User: What chemical problem does this site on the STAS domain-containing protein from Succinimonas pose for a nanobody?

Reply: Its helices and loops mix exposed hydrophobic side chains with serines and charged residues. A binder has to cover the greasy parts without burying polar groups that lack a partner. The structures and binding outcomes here all come from computer prediction, with nothing measured at the bench.

User: The target is MDITITENDTHTLMAVSGRIDAITSPDLDAKFNEYHENARKKAAKLPVVLDLSQAEYISSAGLRSVLKMAKTCNAEKNRLLICGIQPLVYEVFRISGFVSILTIVNTREDALAML

The starting nanobody is DVQLVESGGGSVQAGGSLRLSCAASGRSLSGYIVAWFRQAPGKEREFVVAILRDLDLTSYADSVKGRFTISVDNAKDTVYLQMNSLKPEDTAVYYCAAFELSSSSDKLELYWGLGTQVTVSS

Predicted starting complex, target first:
């Protein structure tokens, strides 16, 4: 699993590739927590775009990590937009019942258009 | 293996209230998403509400926000759905569902109760 974080004037892009499972989700948690703590110090809360277009698999552990990210963003009144979810991965999100509290769009372009 | 038991269904007049319960036999639902779904005759099963206890997260369908409240009794390991201001459109079989969500598990297992009937008369 690889994670890239790109910051710009309008948003932070987190792009994730590979598998998000019980082995790899701690790395996703750690990367987000590090980013979040640094952003709090700057007192500038840009929207976060989580791009899952290269994430081929997500387990229950991976879904939990995404829900933790969503909770953190919501507590800080910061937007989290999730894009590029592959169909099989989307079913994991849908089954959870928490799709309605997530902002999920088809493409990165769609997410950026909502900023 | 998780076995879910719903209770509290029944018939009420429009504007009335009901309280549904969901419990798992012999197992804690800590670490699970517990959700309520409903299915009216001739319609697909639809999401009503979910709670993830250990992250203190709740999610409500728009059609029930402000009227329904999900809660947990940790001592009894029981999830409740308080339904107020009931409408005829709320008439359905209500299903409790549990989805294991563990930081150390890759399992994607969903458990369903047998359902409890809620009927709201105009």

Numbering runs sequentially along each chain. Replaced residues are the binder's, and those they contact are the target's. What happens with leucine in place of Ile33 and proline in place of Thr58? Ile33, in CDR1, rests on Ser96 and Phe98, while Thr58, in CDR2, grazes Phe98 and Ile101.

Reply: This variant is a poorer predicted binder than the start. Leu33 keeps only Phe98, Pro58 has no lasting contact, and the binder's Leu52 loses Phe98. Looser packing around that ring may be responsible, but neither replacement can be singled out.

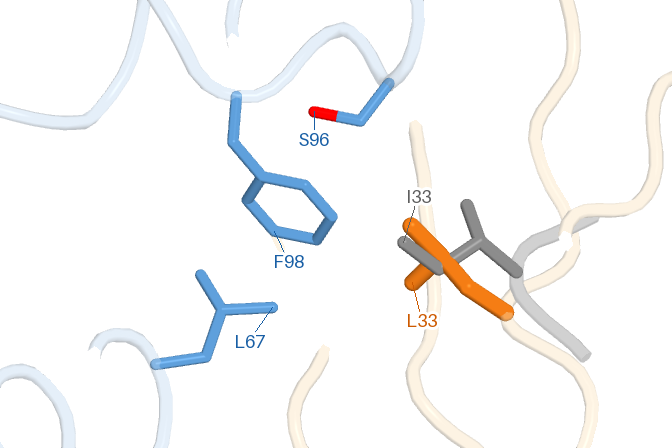
Leucine (orange) in place of Ile33 (gray), with target Leu67, Ser96 and Phe98 in blue. Each close-up shows one of several predicted models, with close polar atoms joined by dashes; a bond that most other predictions lack is treated as absent in the text.

User: In CDR3, Lys107 hydrogen-bonds to Ser60 through its backbone. What about serine in place of Lys107?

Reply: Predicted affinity increases, making this the best design so far. The backbone bond is unchanged, so the contacts offer no explanation. Perhaps a small, neutral side chain is easier to accommodate.

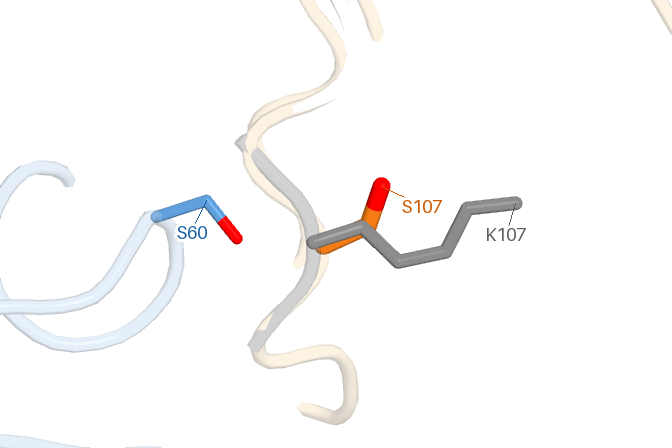
Serine in place of Lys107, beside target Ser60.

User: With Ser107 kept, what about tryptophan in place of Leu57, which lies against Lys71 and Phe98 in CDR2?

Reply: It is predicted to destabilize the complex greatly. Tryptophan also reaches Leu67, Ala70, Ile101 and Leu102, but CDR3 loses backbone hydrogen bonds to Arg64 and Ala61. The bulky ring may shift the whole binder, gaining local contact at a cost elsewhere.

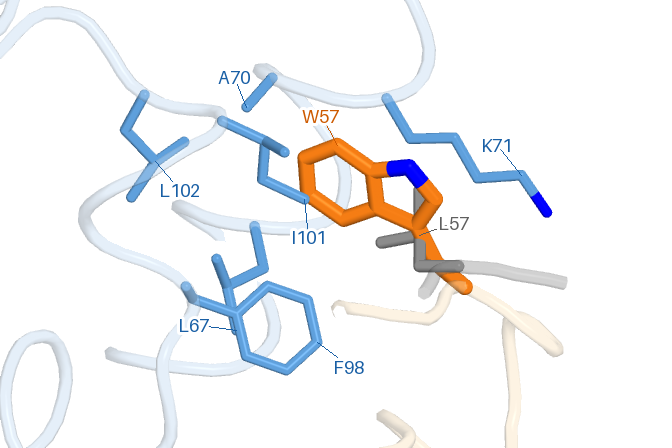
Tryptophan in place of Leu57, among target Leu67, Lys71, Phe98 and Ile101.

User: And arginine in place of Ser107, whose backbone bonds to Ser60?

Reply: That is inferior by the score. The bond survives, though the binder's Leu108 loses contact with target Ser59. As with lysine, a long, positive side chain seems less suitable than serine.

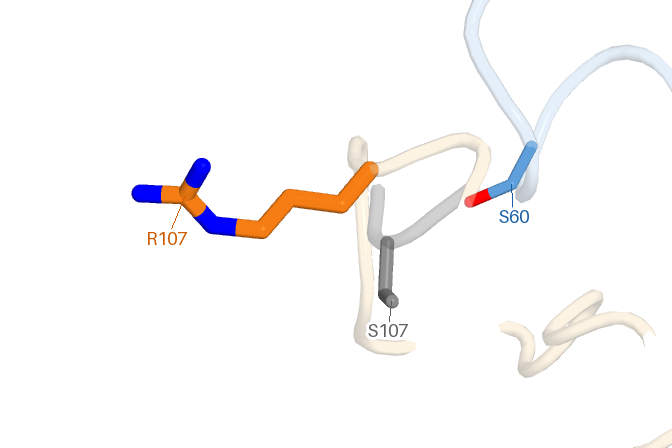
Arginine in place of Ser107, beside target Ser60.

User: Leu55 in CDR2 packs against Leu67 and Lys68, with a backbone bond to Lys71. How does tyrosine in place of Leu55 fare?

Reply: It is a far poorer predicted binder. No reliable binding arrangement emerges, so the cause cannot be read from contacts.

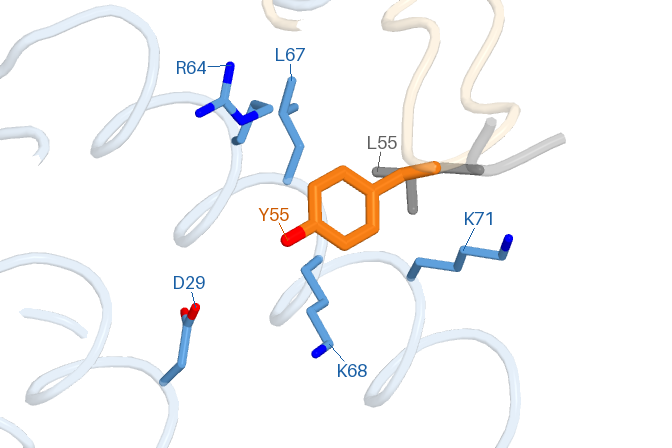
Tyrosine in place of Leu55, with target Arg64, Leu67, Lys68 and Lys71.

User: What about methionine in place of both Phe99 and Leu101 in CDR3? Phe99 touches Ile95. Leu101 covers Ser60, Leu63 and Arg64, and its backbone bonds to Arg64.

Reply: The pair is predicted to be advantageous and joins Ser107 in the best design so far. Met99 rests on Ser96, and Met101 retains leucine's contacts. Flexible, nonpolar chains may fit these helices more closely, although the credit cannot be divided between them.

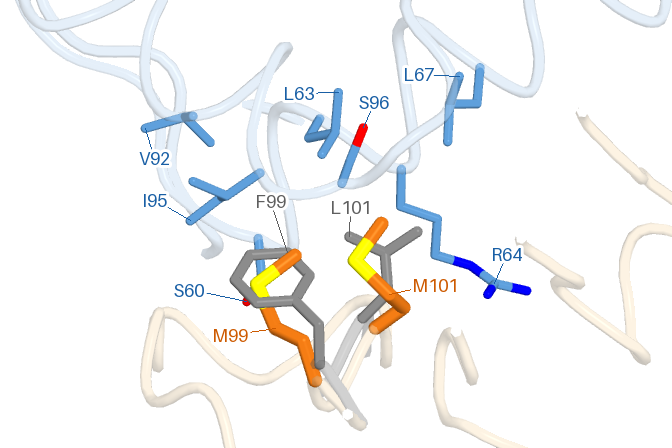
Methionine in place of Phe99 and Leu101, near target Leu63, Arg64, Ile95 and Ser96.

User: What does glutamate in place of Met99 do, given methionine's contact with Ser96?

Reply: Predicted affinity decreases. Glutamate only brushes Ile95 and Ser96. A carboxylate probably prefers water to this partly hydrophobic surface.

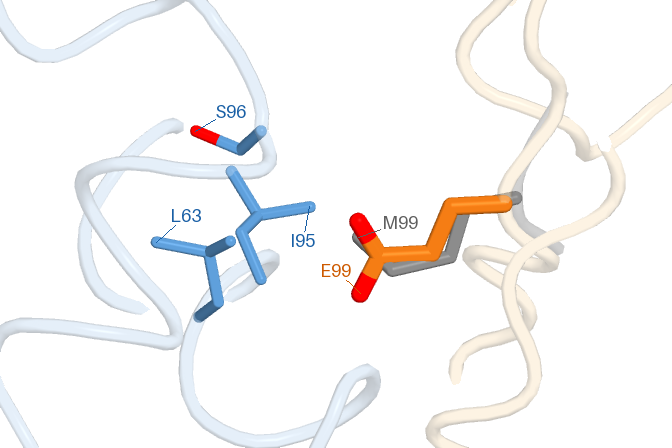
Glutamate in place of Met99, near target Leu63, Ile95 and Ser96.

User: Asp106 in CDR3 sits near the like-charged Asp21, touches it, Ala22 and Ser59, and hydrogen-bonds to Ser59 and the Ala22 backbone. What about glutamate in place of Asp106?

Reply: The result is a poorer predicted binder. Both hydrogen bonds and the nearby like charge remain, but packing against target Ser59 is lost. The extra methylene may make the fit less snug.

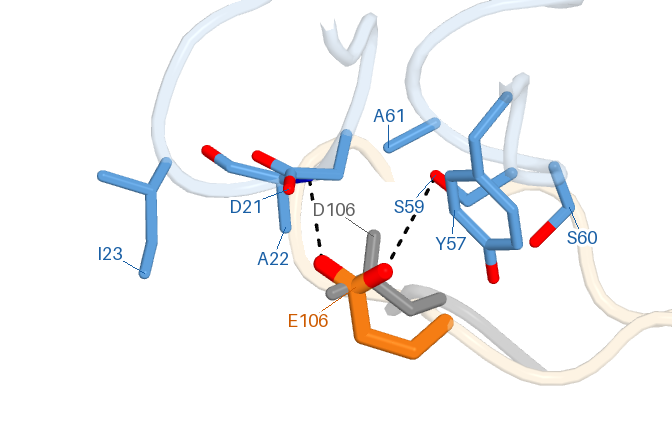
Glutamate in place of Asp106, near target Asp21, Ala22 and Ser59.

User: And leucine in place of Thr58, which hardly reaches Phe98 and Ile101?

Reply: It is predicted to be tolerated, with essentially no change, and is not carried forward. Leucine is just as peripheral, which probably explains this. A new salt bridge from the binder's Asp56 to Lys71 brings no evident gain.

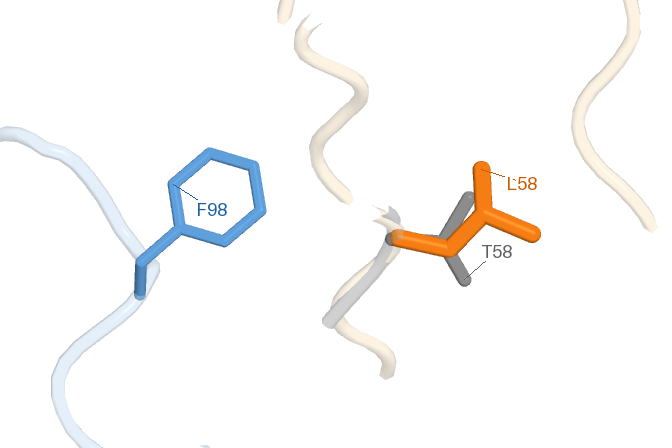
Leucine in place of Thr58, near target Phe98.

User: In the best design so far, Leu55 lies along Arg64 and Lys68, with its backbone bonded to Lys71. What about tryptophan in place of Leu55?

Reply: It is predicted to be damaging, though less so than tyrosine. The ring spreads over Arg64, Leu67, Lys68 and Lys71, but the backbone bond disappears and the binder's Leu57 leaves Lys71. Aromatic rings may seat CDR2 poorly on this helix.

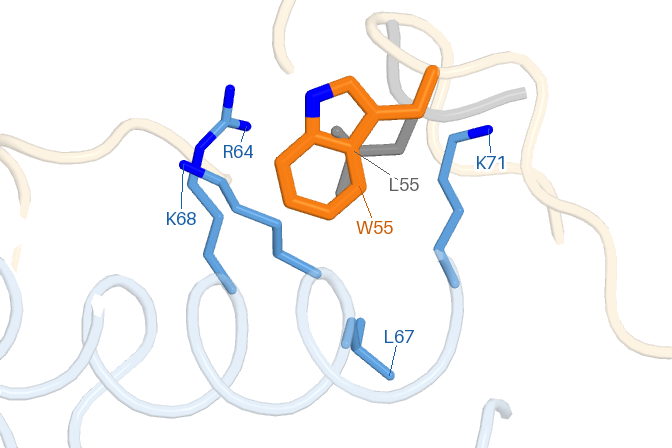
Tryptophan in place of Leu55, against target Arg64, Leu67, Lys68 and Lys71.

User: Leu57 here touches Leu67, Lys71 and Phe98. How does asparagine in place of Leu57 compare?

Reply: Predicted affinity decreases sharply. Only the Phe98 contact remains. Considering tryptophan too, this spot seems to need a nonpolar side chain of moderate size.

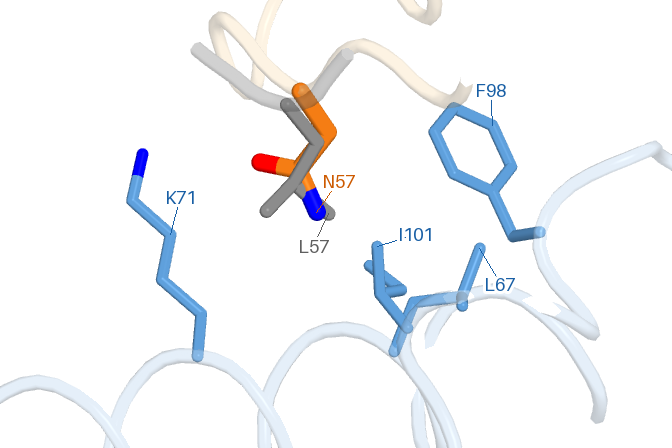
Asparagine in place of Leu57, near target Leu67, Lys71 and Phe98.

User: What about threonine in place of Ile33 with glutamine in place of Leu55? Ile33 covers Ser96 and Phe98, while Leu55 meets Arg64, Lys68 and Lys71.

Reply: The combination is far inferior by the score. Thr33 scarcely reaches either partner, and Gln55 keeps Lys68 and the Lys71 backbone bond but loses Arg64. Both trade hydrophobic surface for polarity, so either or both could be responsible.

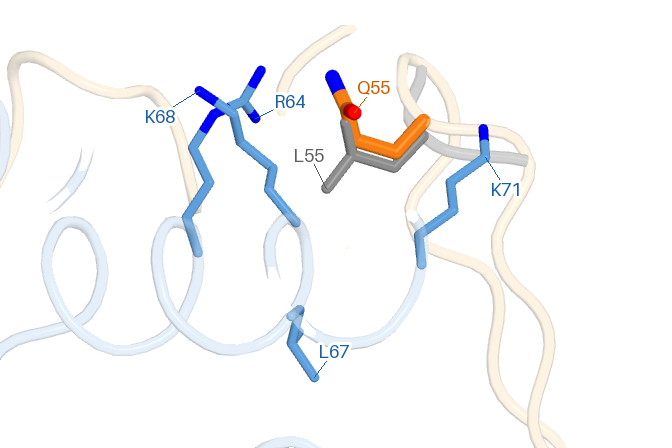
Glutamine in place of Leu55, near target Arg64, Lys68 and Lys71.

User: Leu55 packs against the positively charged Arg64 and Lys68. What happens with aspartate in place of Leu55?

Reply: That is predicted to be very damaging. Asp55 forms a salt bridge with Arg64 and still bonds to Lys71, but leucine's packing is gone and the binder's Asp54 loses its own bridge to Arg64. One bridge is apparently exchanged for another, while contact with the carbon stems of these basic residues is sacrificed.

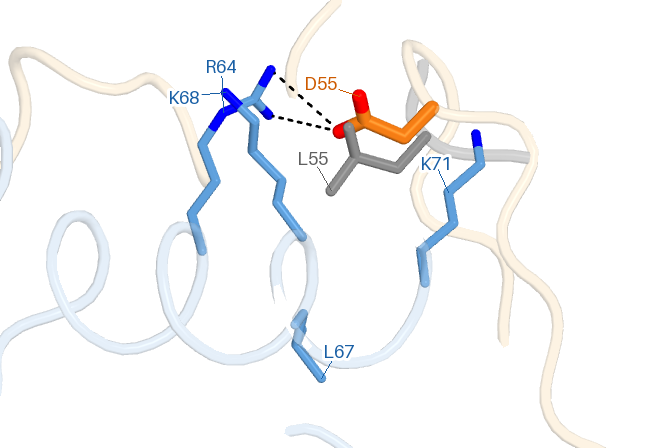
Aspartate in place of Leu55, near target Arg64, Lys68 and Lys71.

User: And lysine in place of Met99, which rests on Ser96?

Reply: It is predicted to destabilize the complex. Lysine loses Ser96 and only skims Ile95. Since glutamate also scores below methionine, charge of either sign seems unwelcome here.

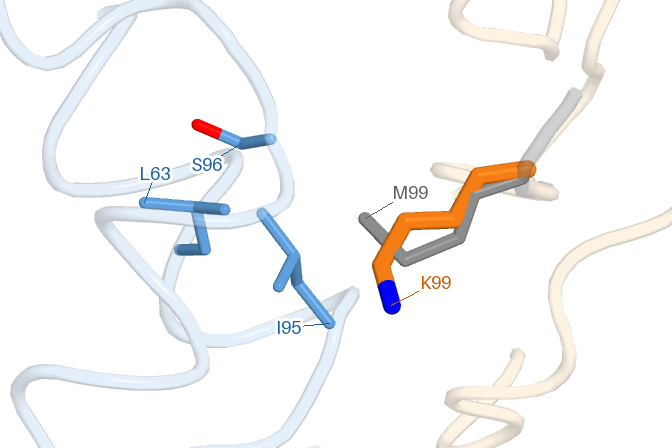
Lysine in place of Met99, near target Ile95 and Ser96.

User: Leu108 in CDR3 contacts Ser59, Ser60 and Val92. What about glutamine in place of Leu108?

Reply: This is a better predicted binder and becomes the best design so far. Glutamine packs against Tyr57 and Val92 and hydrogen-bonds to the backbone of target Ile58. The binder's Ser105 and Ser107 gain bonds to Ser60, and Met99 shifts from Ser96 to Ser60. The amide probably anchors CDR3 through a bond that leucine's side chain cannot make.

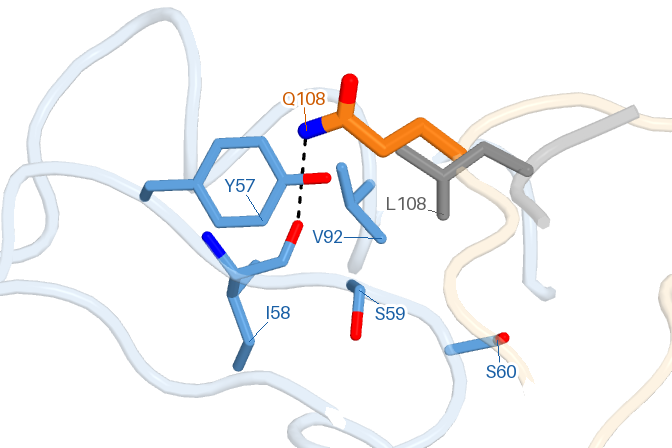
Glutamine in place of Leu108, near target Tyr57, Ile58 and Val92.

User: With Gln108 kept, what about methionine in place of Leu57 and proline in place of Ser107? Leu57 touches Lys71, Phe98 and Ile101, and the Ser107 backbone bonds twice to Ser60.

Reply: Predicted affinity decreases. Met57 trades Ile101 for Leu67, Pro107 has no persistent contact, and the binder's Met101 and Ser105 lose bonds to Arg64 and Ser60, respectively. Proline lacks a backbone NH and could disrupt this network, but methionine may contribute too.

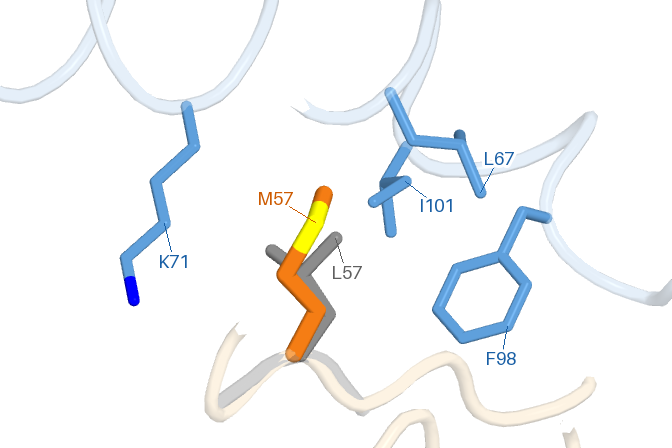
Methionine in place of Leu57, among target Leu67, Lys71, Phe98 and Ile101.

User: Which design is best overall?

Reply: The one carrying Met99, Met101, Ser107 and Gln108. It is a far better predicted binder than the start, with a confidently modelled interface.

Its sequence is DVQLVESGGGSVQAGGSLRLSCAASGRSLSGYIVAWFRQAPGKEREFVVAILRDLDLTSYADSVKGRFTISVDNAKDTVYLQMNSLKPEDTAVYYCAAMEMSSSSDSQELYWGLGTQVTVSS

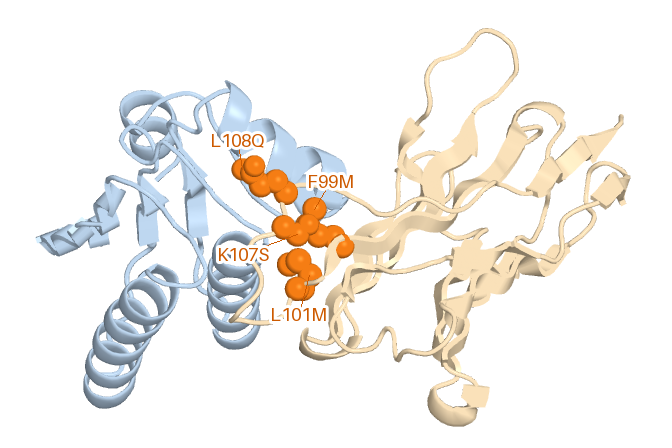
The whole final complex, with the target pale blue, the binder pale orange and the changed side chains as orange spheres.

User: So what does this target want from a binder?

Reply: The predictions favor nonpolar cover for target Phe98, supplied by the binder's Ile33, Ala50, Leu52 and Leu57. They also favor leucine at binder position 55, along target Arg64 and Lys68, beside the salt bridge from Asp54. In CDR3 they favor the methionine pair at 99 and 101 near target Ile95 and Leu63. Around target Ser59 and Ser60, they prefer aspartate at 106, serine at 107 and glutamine at 108, which support a hydrogen-bond network.

They disfavor aromatic or polar replacements at 55 and 57, charge at 99, a longer acid at 106, and long basic side chains or possibly proline at 107. Touching more of the target does not by itself improve predicted binding.